# Substitutions in a nanobody against a sigma factor-like helix-turn-helix protein

The target is a sigma factor-like helix-turn-helix DNA-binding protein from Eubacteriales.

Target sequence: MENKITYTEKHVFNTFKYLPSIREQVFYTSNFSLIDTLIDMEILLEKSKLTPYQYEIFLLYYIEGYTLQEIANMYGHYNHNTPRDTIKRIKKKISKVLDSWGDV

Starting nanobody, numbered sequentially along the chain: EVQLLESGGGEVQPGGSLRLSCAASGFTFSDYRMSWYRQAPGKQREWVSIIRIYGLAQYAESVKGRFTISRDNAKNTLYLQMSSLRAEDTAVYYCARNAMFAPRPREEGSMDYWGQGTLVTVKP

Here is the predicted structure of the unmutated complex.
Amino acid sequence: MENKITYTEKHVFNTFKYLPSIREQVFYTSNFSLIDTLIDMEILLEKSKLTPYQYEIFLLYYIEGYTLQEIANMYGHYNHNTPRDTIKRIKKKISKVLDSWGDV
Amino acid sequence: EVQLLESGGGEVQPGGSLRLSCAASGFTFSDYRMSWYRQAPGKQREWVSIIRIYGLAQYAESVKGRFTISRDNAKNTLYLQMSSLRAEDTAVYYCARNAMFAPRPREEGSMDYWGQGTLVTVKP
């Protein structure tokens, strides 16, 4: 069944920050619209083919709510892949998959 | 079906070591943060350690420096190396999978699947 939810890039990245709240609300209410959103975000993440490091940074930043500075302190600042740069690359991978959904 | 099967528990003298294993099946193990919990007789279940997807680990203060969590994604297995064991470490130890979008991964409500547990007894 085709779901006609339109996902703009801005909406998707805002939604990632609210996924923990959406998960809690689904748990208590069984709201089918929220369940569809969770499923769509899981599929989007799976198709984005994030590296293990990128996926860990995604979870720390969007799901667990750490700041970029807190994440940097966990891994140090000395390599070329700062948490900010990693988030930028994550966004690029996700946006590429989202563009293929034809929902812009 | 998601399954988590702990092993490696037993009796040990104070100061001894044990290595716990948790065999995972029914899901893509490498995609999930994984935790160890423990429950001593008559006490609430408490968080022991978490290992994240790339390997970032955190520990309860009571076990820091004595316990090491690790994972082998090729074998779908979670480990807990325990050393310098003390009487207060006596408990049933549980392997648990962190739910994908849970924001507070050290809270019990963030686990969506649990193993049956393995008993560790540190003799007085």
């Amino acid at each position: 069944m085709e779901n006609k939810i339109t996902y703009t890039e801005k909406h998707v990245f805002n939604t990632f920050k609210y996924l923990p709240s959406i998960r809690e609300q689904v748990f208590y209410t069984s709201n089918f619209s929220l369940i569809d959103t969770l499923i769509d975000m899981e599929i989007l993440l799976e198709k984005s083919k994030l590296t293990p490091y990128q996926y860990e940074i995604f979870l720390l930043y969007y799901i667990e709510g750490y700041t970029l500075q807190e994440i940097a302190n966990m891994y140090g600042h000395y390599n070329h892949n700062t948490p900010r740069d990693t988030i930028k690359r994550i966004k690029k991978k996700i946006s590429k998959v989202l563009d293929s959904w034809g929902d812009v | 079906e998601v399954q988590l099967l702990e092993s490696g528990g037993g009796e040990v003298q104070p100061g001894g070591s044990l290595r716990l294993s948790c065999a995972a099946s029914g899901f893509t193990f490498s995609d999930y943060r994984m935790s160890w919990y423990r429950q001593a007789p008559g006490k609430q279940r408490e968080w022991v350690s978490i290992i994240r997807i790339y390997g970032l680990a955190q520990y309860a203060e009571s076990v820091k420096g004595r316990f090491t969590i690790s994972r082998d994604n090729a074998k779908n297995t979670l480990y807990l190396q325990m050393s310098s064991l003390r009487a207060e470490d006596t408990a049933v130890y549980y392997c648990a999978r962190n739910a994908m979008f849970a924001p507070r991964p050290r809270e019990e409500g963030s686990m969506d699947y649990w193993g049956q547990g393995t008993l560790v007894t540190v003799k007085p």

All structures and outcomes described here are computed, and none has been confirmed by experiment.

## Round 1: Met100 to Leu

Met100, in the binder's third complementarity-determining region (CDR3), rests against target Glu42. Its substitution by leucine is predicted to be beneficial and is carried forward. Leucine touches the same glutamate, while a salt bridge between binder Arg104 and target Glu24 disappears. These contacts do not explain the gain, although a less flexible side chain may cost less to hold in place.

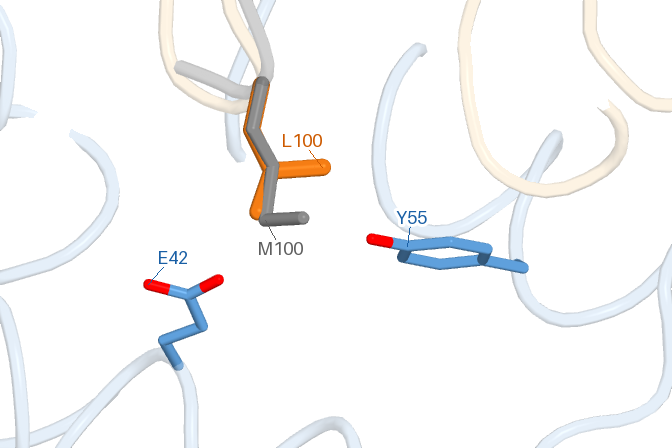
Met100 to Leu beside target Glu42 and Tyr55, with the old side chain in gray, the new one in orange and target residues in blue. Here and below, any dashes link polar atoms that lie close in one sampled model; a bond that most other predictions lack is treated as absent in the text.

## Round 2: Arg52 to Gly

In CDR2, Arg52 lies against target Glu56 and Leu60 and forms a salt bridge with Glu64. With glycine here, the nanobody is predicted to bind far more weakly than the best design so far. No reliable bound arrangement emerges, plausibly because removing the side chain takes away both the charge pair and the packing.

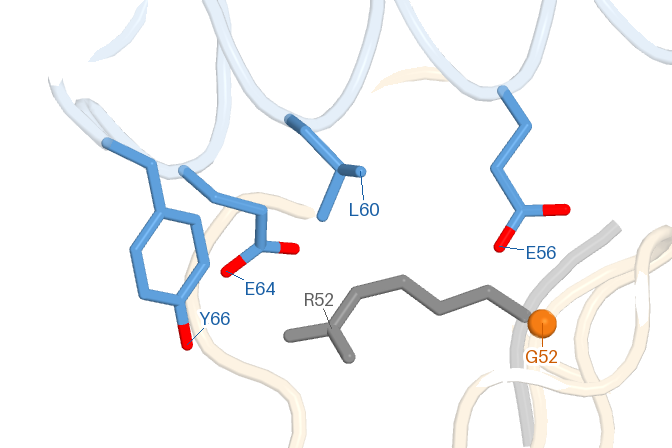
Arg52 to Gly, with target Glu56, Leu60, Glu64 and Tyr66.

## Round 3: Arg52 to Tyr

The same arginine, partner to target Glu56, Leu60 and Glu64, next becomes tyrosine. This variant is expected to be a much weaker binder. Tyrosine reaches all three residues, but offers Glu64 a hydrogen bond in place of the salt bridge. Filling the space therefore seems insufficient: this acidic patch appears to call for a positive charge.

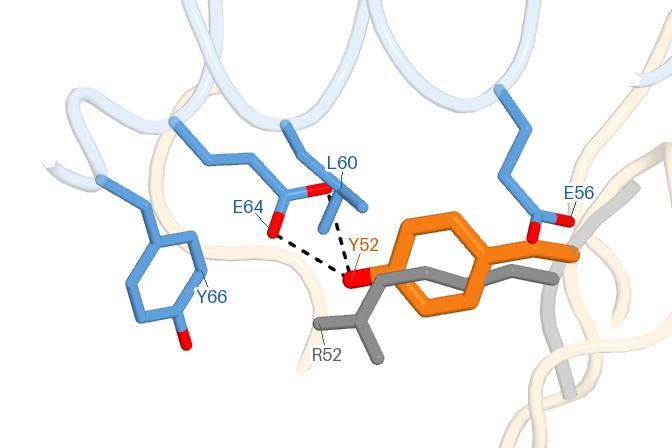
Arg52 to Tyr, with target Glu56, Leu60, Glu64 and Tyr66.

## Round 4: Ile53 to Pro

Ile53 of CDR2 contacts Pro52, Tyr55 and Leu59 on a target helix and makes a backbone hydrogen bond to Glu56. The proline variant is predicted to bind more tightly and becomes the best design so far.

Proline, which has no amide hydrogen, gives up the hydrogen bond but keeps the packing and extends it to Glu56. Binder Phe101 also gains contact with target Met41. The ring may fit the helix closely while holding the loop in a suitable shape.

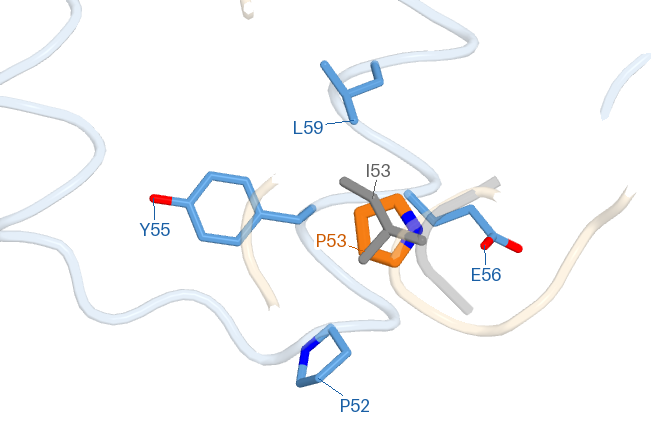
Ile53 to Pro, with target Pro52, Tyr55, Glu56 and Leu59.

## Round 5: Pro103 to Ile

In the design now carrying Leu100 and Pro53, isoleucine replaces CDR3 Pro103, which sits against target Pro20. The substitution is predicted to be strongly deleterious. The nanobody cannot be placed with confidence, so its new contacts are unknown. A side chain that branches close to the backbone may suit this part of the loop poorly.

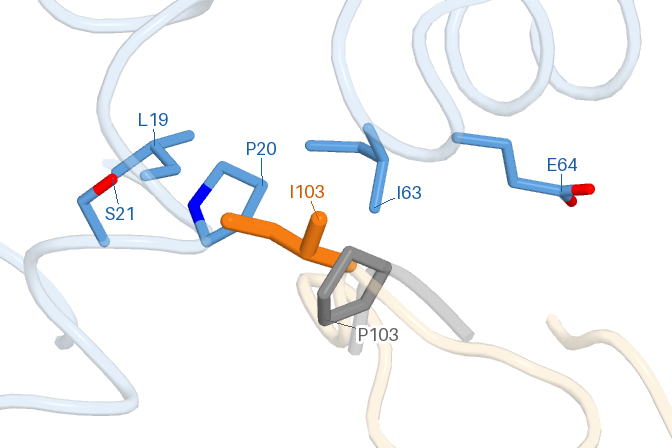
Pro103 to Ile, overlaid on the earlier design's pose, with target Leu19, Pro20, Ser21, Ile63 and Glu64.

## Round 6: Phe101 to Tyr

Phe101 of CDR3 nestles among target Leu19, Leu38, Met41, Glu42, Leu45 and Ile63. Tyrosine adds a hydroxyl to its ring. The result is expected to be a far weaker binder, and no dependable complex is obtained. The pocket is largely hydrophobic, so it probably lacks either room for the hydroxyl or a well-placed partner to compensate for burying it.

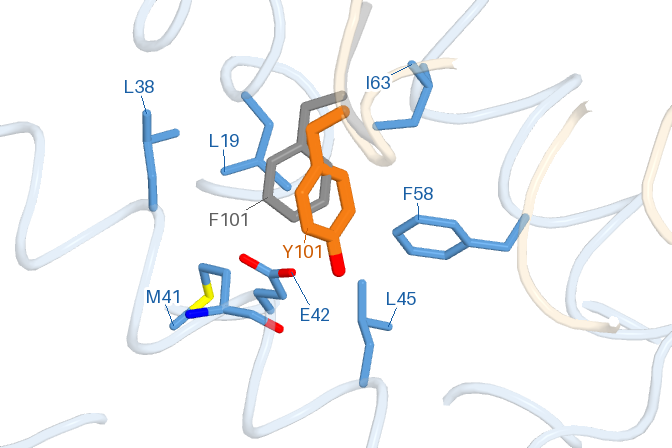
Phe101 to Tyr, overlaid on the earlier design's pose, with target residues including Leu19, Leu38, Met41, Leu45 and Ile63.

## Round 7: Gly109 to Ser

Further along CDR3, Gly109 makes a backbone hydrogen bond to target Arg23. Changing it to serine is predicted to be neutral, and glycine stays. Serine only grazes Arg23, which suggests that the hydrogen bond contributes little.

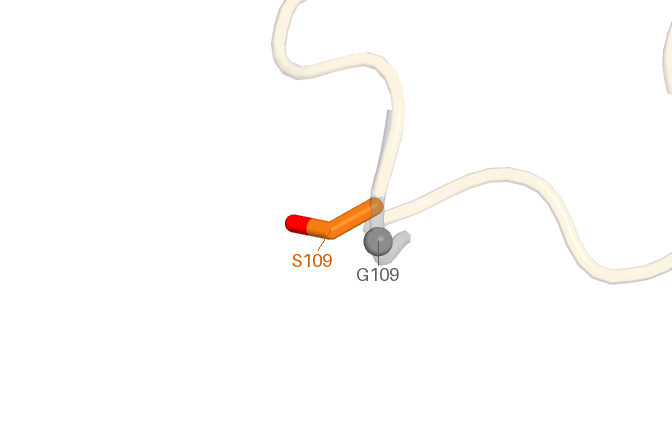
Gly109 to Ser, with no target residue near enough to be drawn.

## Round 8: Pro105 to Lys

Lysine takes the place of Pro105, a CDR3 residue that leans on target Glu64. The nanobody is predicted to bind more weakly. Despite its positive charge, lysine forms no lasting contact with Glu64 or any other target residue. The cost probably comes from losing proline's packing, and perhaps its restraint on the loop.

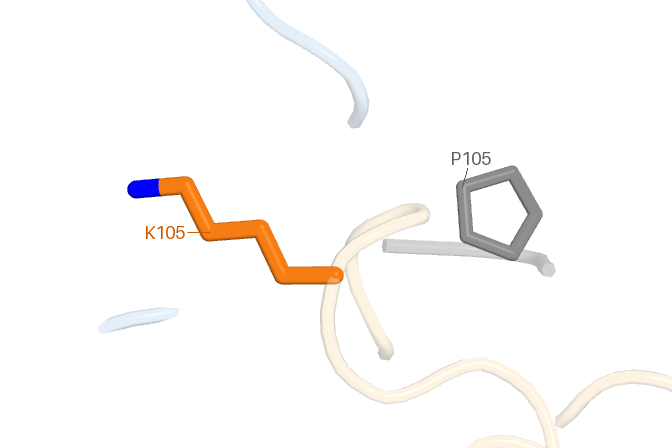
Pro105 to Lys, with the old binder overlaid on the new pose and no target residue near enough to be drawn.

## Round 9: Gly109 to Arg

Binder Gly109, hydrogen-bonded through its backbone to target Arg23, now becomes arginine. The predicted effect is neutral, and the substitution is not kept. The backbone bond survives, and arginine adds a salt bridge to target Glu24. Charge pairs exposed to water often yield little net benefit, which may be the case here.

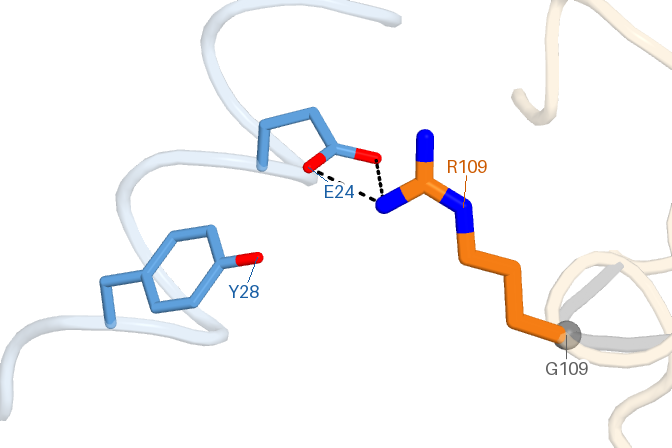
Gly109 to Arg, with target Glu24 and Tyr28.

## Round 10: Arg33 to Lys

Arg33 in CDR1 lies against target Leu59 and forms a salt bridge with Glu64. Exchanging it for lysine is predicted to be deleterious.

The salt bridge persists, but the Leu59 contact is lost, and binder Pro53 no longer meets target Pro52 or Glu56. Binder Asp31 trades its packing against target Tyr55 for a backbone hydrogen bond, while binder Leu56 gains contact with target Tyr75. Arginine's greater reach and flat guanidinium group may help seat the neighboring loops in a way that charge alone cannot.

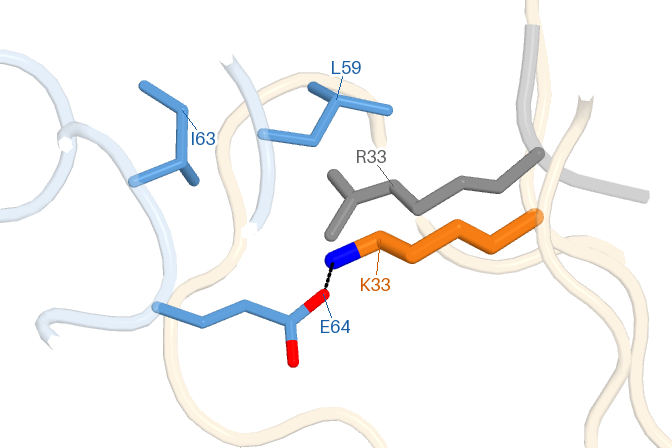
Arg33 to Lys, with target Leu59, Ile63 and Glu64.

## Round 11: Arg33 to Phe

Phenylalanine is tried in place of the same arginine, which touches target Leu59 and pairs with Glu64. A much weaker binder is expected, and its position on the target is uncertain. An aromatic ring could in principle lie against leucine, but it cannot balance the glutamate's charge, a likely source of the penalty.

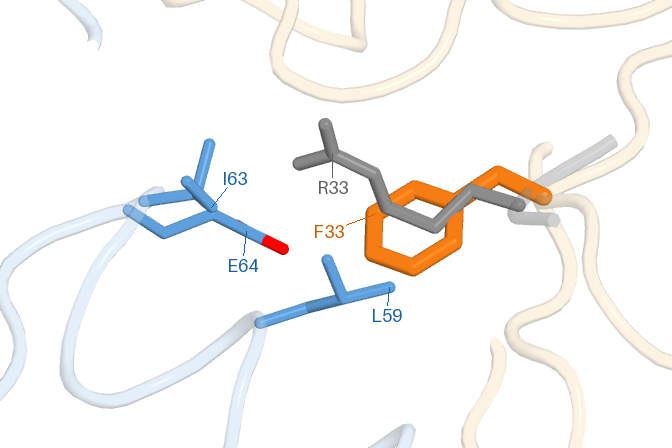
Arg33 to Phe, with target Leu59, Ile63 and Glu64.

## Round 12: Arg52 to Lys

Binder Arg52, which touches target Glu56 and Leu60 and pairs with Glu64, is changed to lysine. This substitution is predicted to be neutral, so arginine remains. Lysine reproduces both the packing and the salt bridge, although binder Phe101 loses contact with target Glu42. Together with the glycine and tyrosine variants, this suggests that position 52 needs a long, positively charged side chain and accepts either kind.

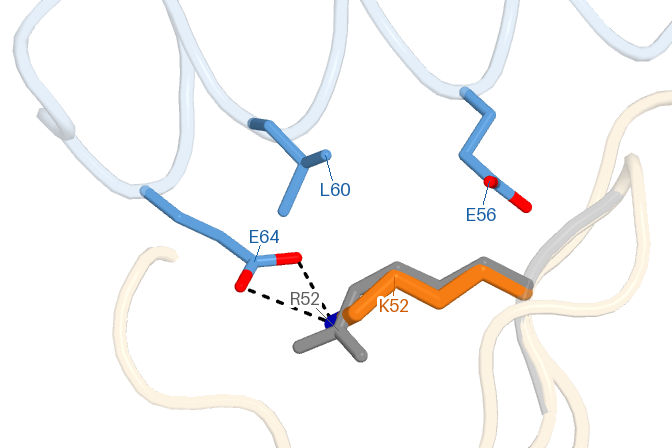
Arg52 to Lys, with target Glu56, Leu60 and Glu64.

## Round 13: Gly55 to Lys

Gly55 in CDR2 forms a backbone hydrogen bond with target Glu56. With lysine in its place, the design is predicted to bind more weakly. The bond remains, but no salt bridge forms, and binder Pro53 loses its contacts with target Pro52 and Glu56. Glycine allows backbone angles that are costly for other residues, so a side chain here may distort the loop.

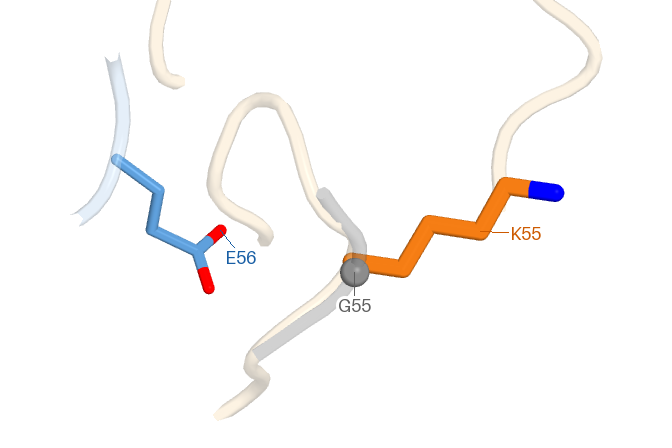
Gly55 to Lys, with target Glu56.

## Round 14: Pro103 to Tyr

Tyrosine replaces Pro103, the CDR3 residue next to target Pro20. The variant is expected to bind about as well as the best design so far, which keeps its proline. Tyrosine preserves the Pro20 contact and also reaches target Glu64, possibly offsetting the loss of proline's rigidity.

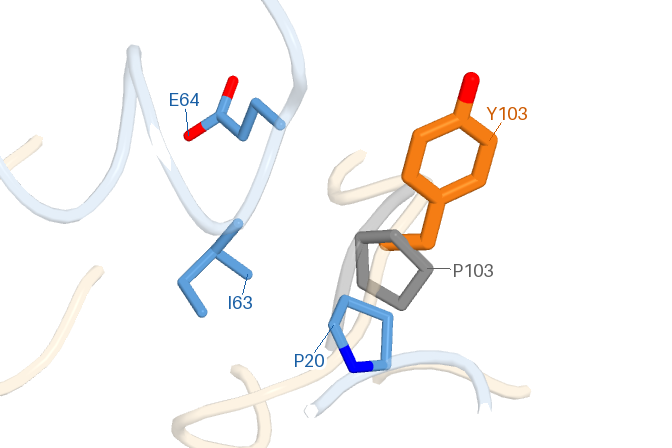
Pro103 to Tyr, with target Pro20, Ile63 and Glu64.

## Round 15: Pro103 to Phe

Binder Pro103, still resting on target Pro20, is next changed to phenylalanine. The predicted effect is strongly deleterious, with no trustworthy placement of the nanobody. Phenylalanine differs from the tolerated tyrosine only by a hydroxyl, so a large ring may need a polar tip near target Glu64. There are no reliable contacts against which to check this idea.

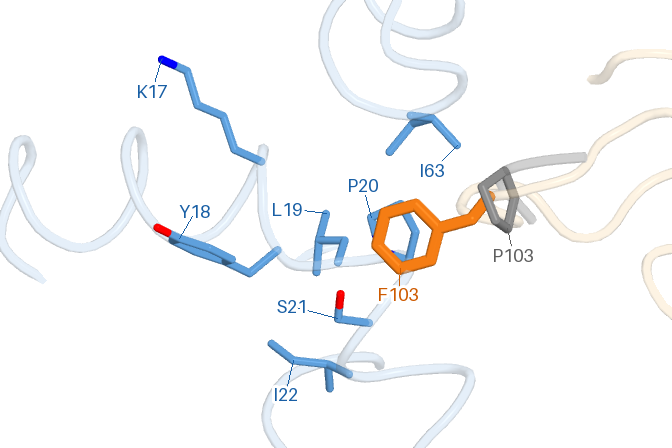
Pro103 to Phe, overlaid on the earlier design's pose, with target Lys17 through Ile22 and Ile63.

## Round 16: Gly55 to Ile

Isoleucine is introduced at binder Gly55, whose backbone bonds to target Glu56. The nanobody is predicted to bind far more weakly, and the complex is too uncertain to interpret. As with lysine, backbone strain is a plausible cause. Beta-branched residues are especially poor at adopting glycine's conformations, which would fit the larger penalty.

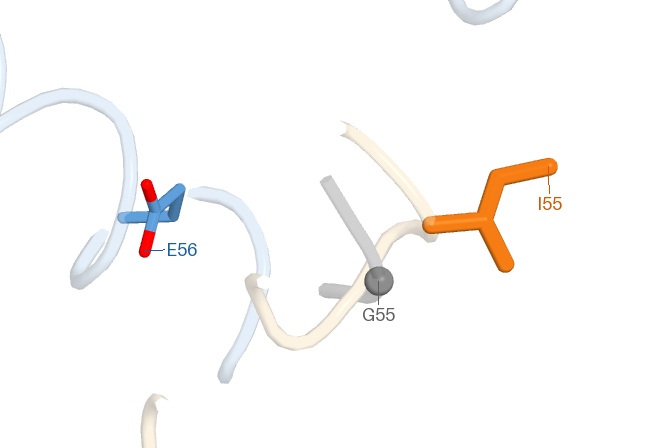
Gly55 to Ile, with target Glu56.

## Round 17: Phe101 to Arg

Arginine replaces binder Phe101 in the pocket formed by target Leu19, Leu38, Met41, Glu42, Leu45 and Ile63. This is predicted to be highly deleterious, and no well-defined binding mode remains. Even with Glu42 nearby, burying a charge among nonpolar side chains is probably costly. Like the tyrosine variant, it points to a pocket that disfavors polar groups.

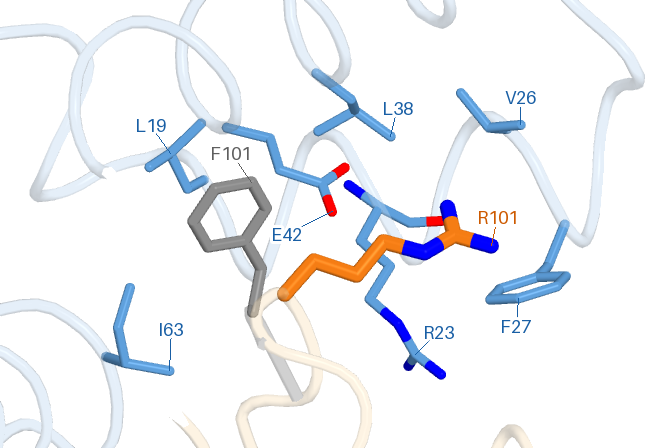
Phe101 to Arg, overlaid on the earlier design's pose, with target residues including Leu19, Arg23, Leu38, Glu42 and Ile63.

## Round 18: Tyr54 to Arg

Tyr54 of CDR2 lies against target Pro52, Tyr53 and Glu56, with a backbone hydrogen bond to the glutamate. The arginine variant is expected to be a much weaker binder.

Arginine keeps those contacts, but binder Pro53 parts from target Pro52 and Glu56, and binder Asp31 exchanges packing against target Tyr55 for a backbone hydrogen bond. An aromatic ring probably matches the target's proline and tyrosine rings better than a flexible, charged chain does, and may help position its neighbors.

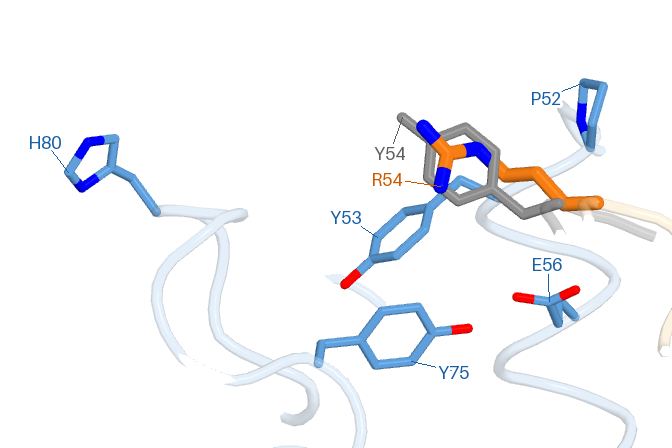
Tyr54 to Arg, with target Pro52, Tyr53, Glu56, Tyr75 and His80.

## Round 19: Asp31 to Ser

In the best design so far, Asp31 of CDR1 both touches target Tyr55 and hydrogen-bonds to it. Substitution by serine is predicted to be beneficial and is retained. Serine keeps the packing without the hydrogen bond, so the contacts alone do not account for the gain. Removing a negative charge may ease repulsion from a glutamate-rich surface or lower the cost of shedding water.

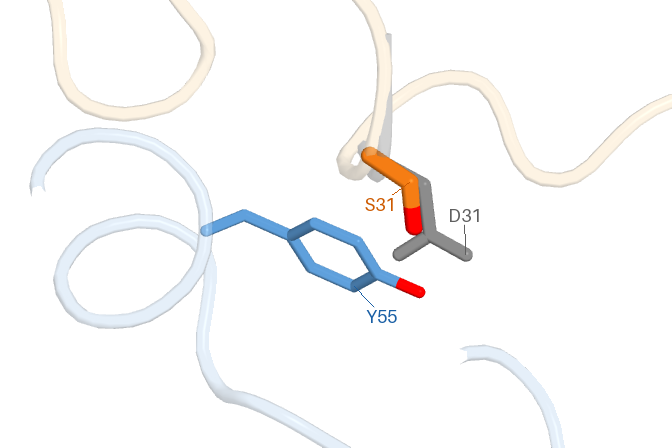
Asp31 to Ser, with target Tyr55.

## Asp31 to Ser, Ile53 to Pro and Met100 to Leu together

The best design overall carries these three substitutions and is predicted to bind far more tightly than the starting nanobody, with a confidently modelled interface.

Final sequence: EVQLLESGGGEVQPGGSLRLSCAASGFTFSSYRMSWYRQAPGKQREWVSIIRPYGLAQYAESVKGRFTISRDNAKNTLYLQMSSLRAEDTAVYYCARNALFAPRPREEGSMDYWGQGTLVTVKP

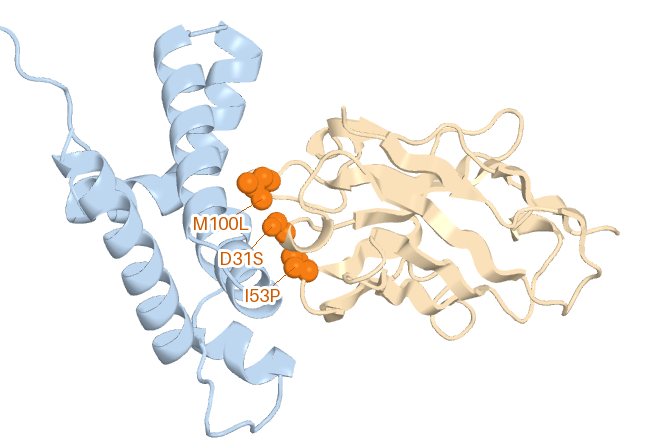
The whole final complex, with the target in pale blue, the binder in pale orange and the side chains that differ from the start as orange spheres.

The predictions favor a binder that engages three neighboring features of the target. The hydrophobic pocket around target Leu19, Leu38, Met41, Leu45 and Ile63 takes the nonpolar ring of binder Phe101. Target Glu64 pairs with positive charges at binder positions 33 and 52, with arginine preferred at 33 and either arginine or lysine serving at 52. The target helix from Pro52 to Leu60 suits a CDR2 with proline at 53, an aromatic tyrosine at 54 and glycine at 55, where the backbone of residues 54 to 56 hydrogen-bonds to target Glu56.

Around this core, the predictions favor a small, neutral serine at binder position 31, proline at 105, and proline or tyrosine at 103. Leucine is preferred to methionine at 100, although it is not among the final design's contacts. Position 109 tolerates both substitutions tried, while binder Thr28, which hydrogen-bonds to target Glu46 in the final complex, remains untested.

The changes predicted to be most damaging are polar or charged groups at binder position 101, loss of the positive charge at 33 or 52, arginine at 54, isoleucine at 55, and isoleucine or phenylalanine at 103. Although the site is acidic, added positive charge brings no predicted gain at 54, 55, 101, 105 or 109. The predictions favor it where it pairs directly with target Glu64, with close packing and a preserved loop shape elsewhere.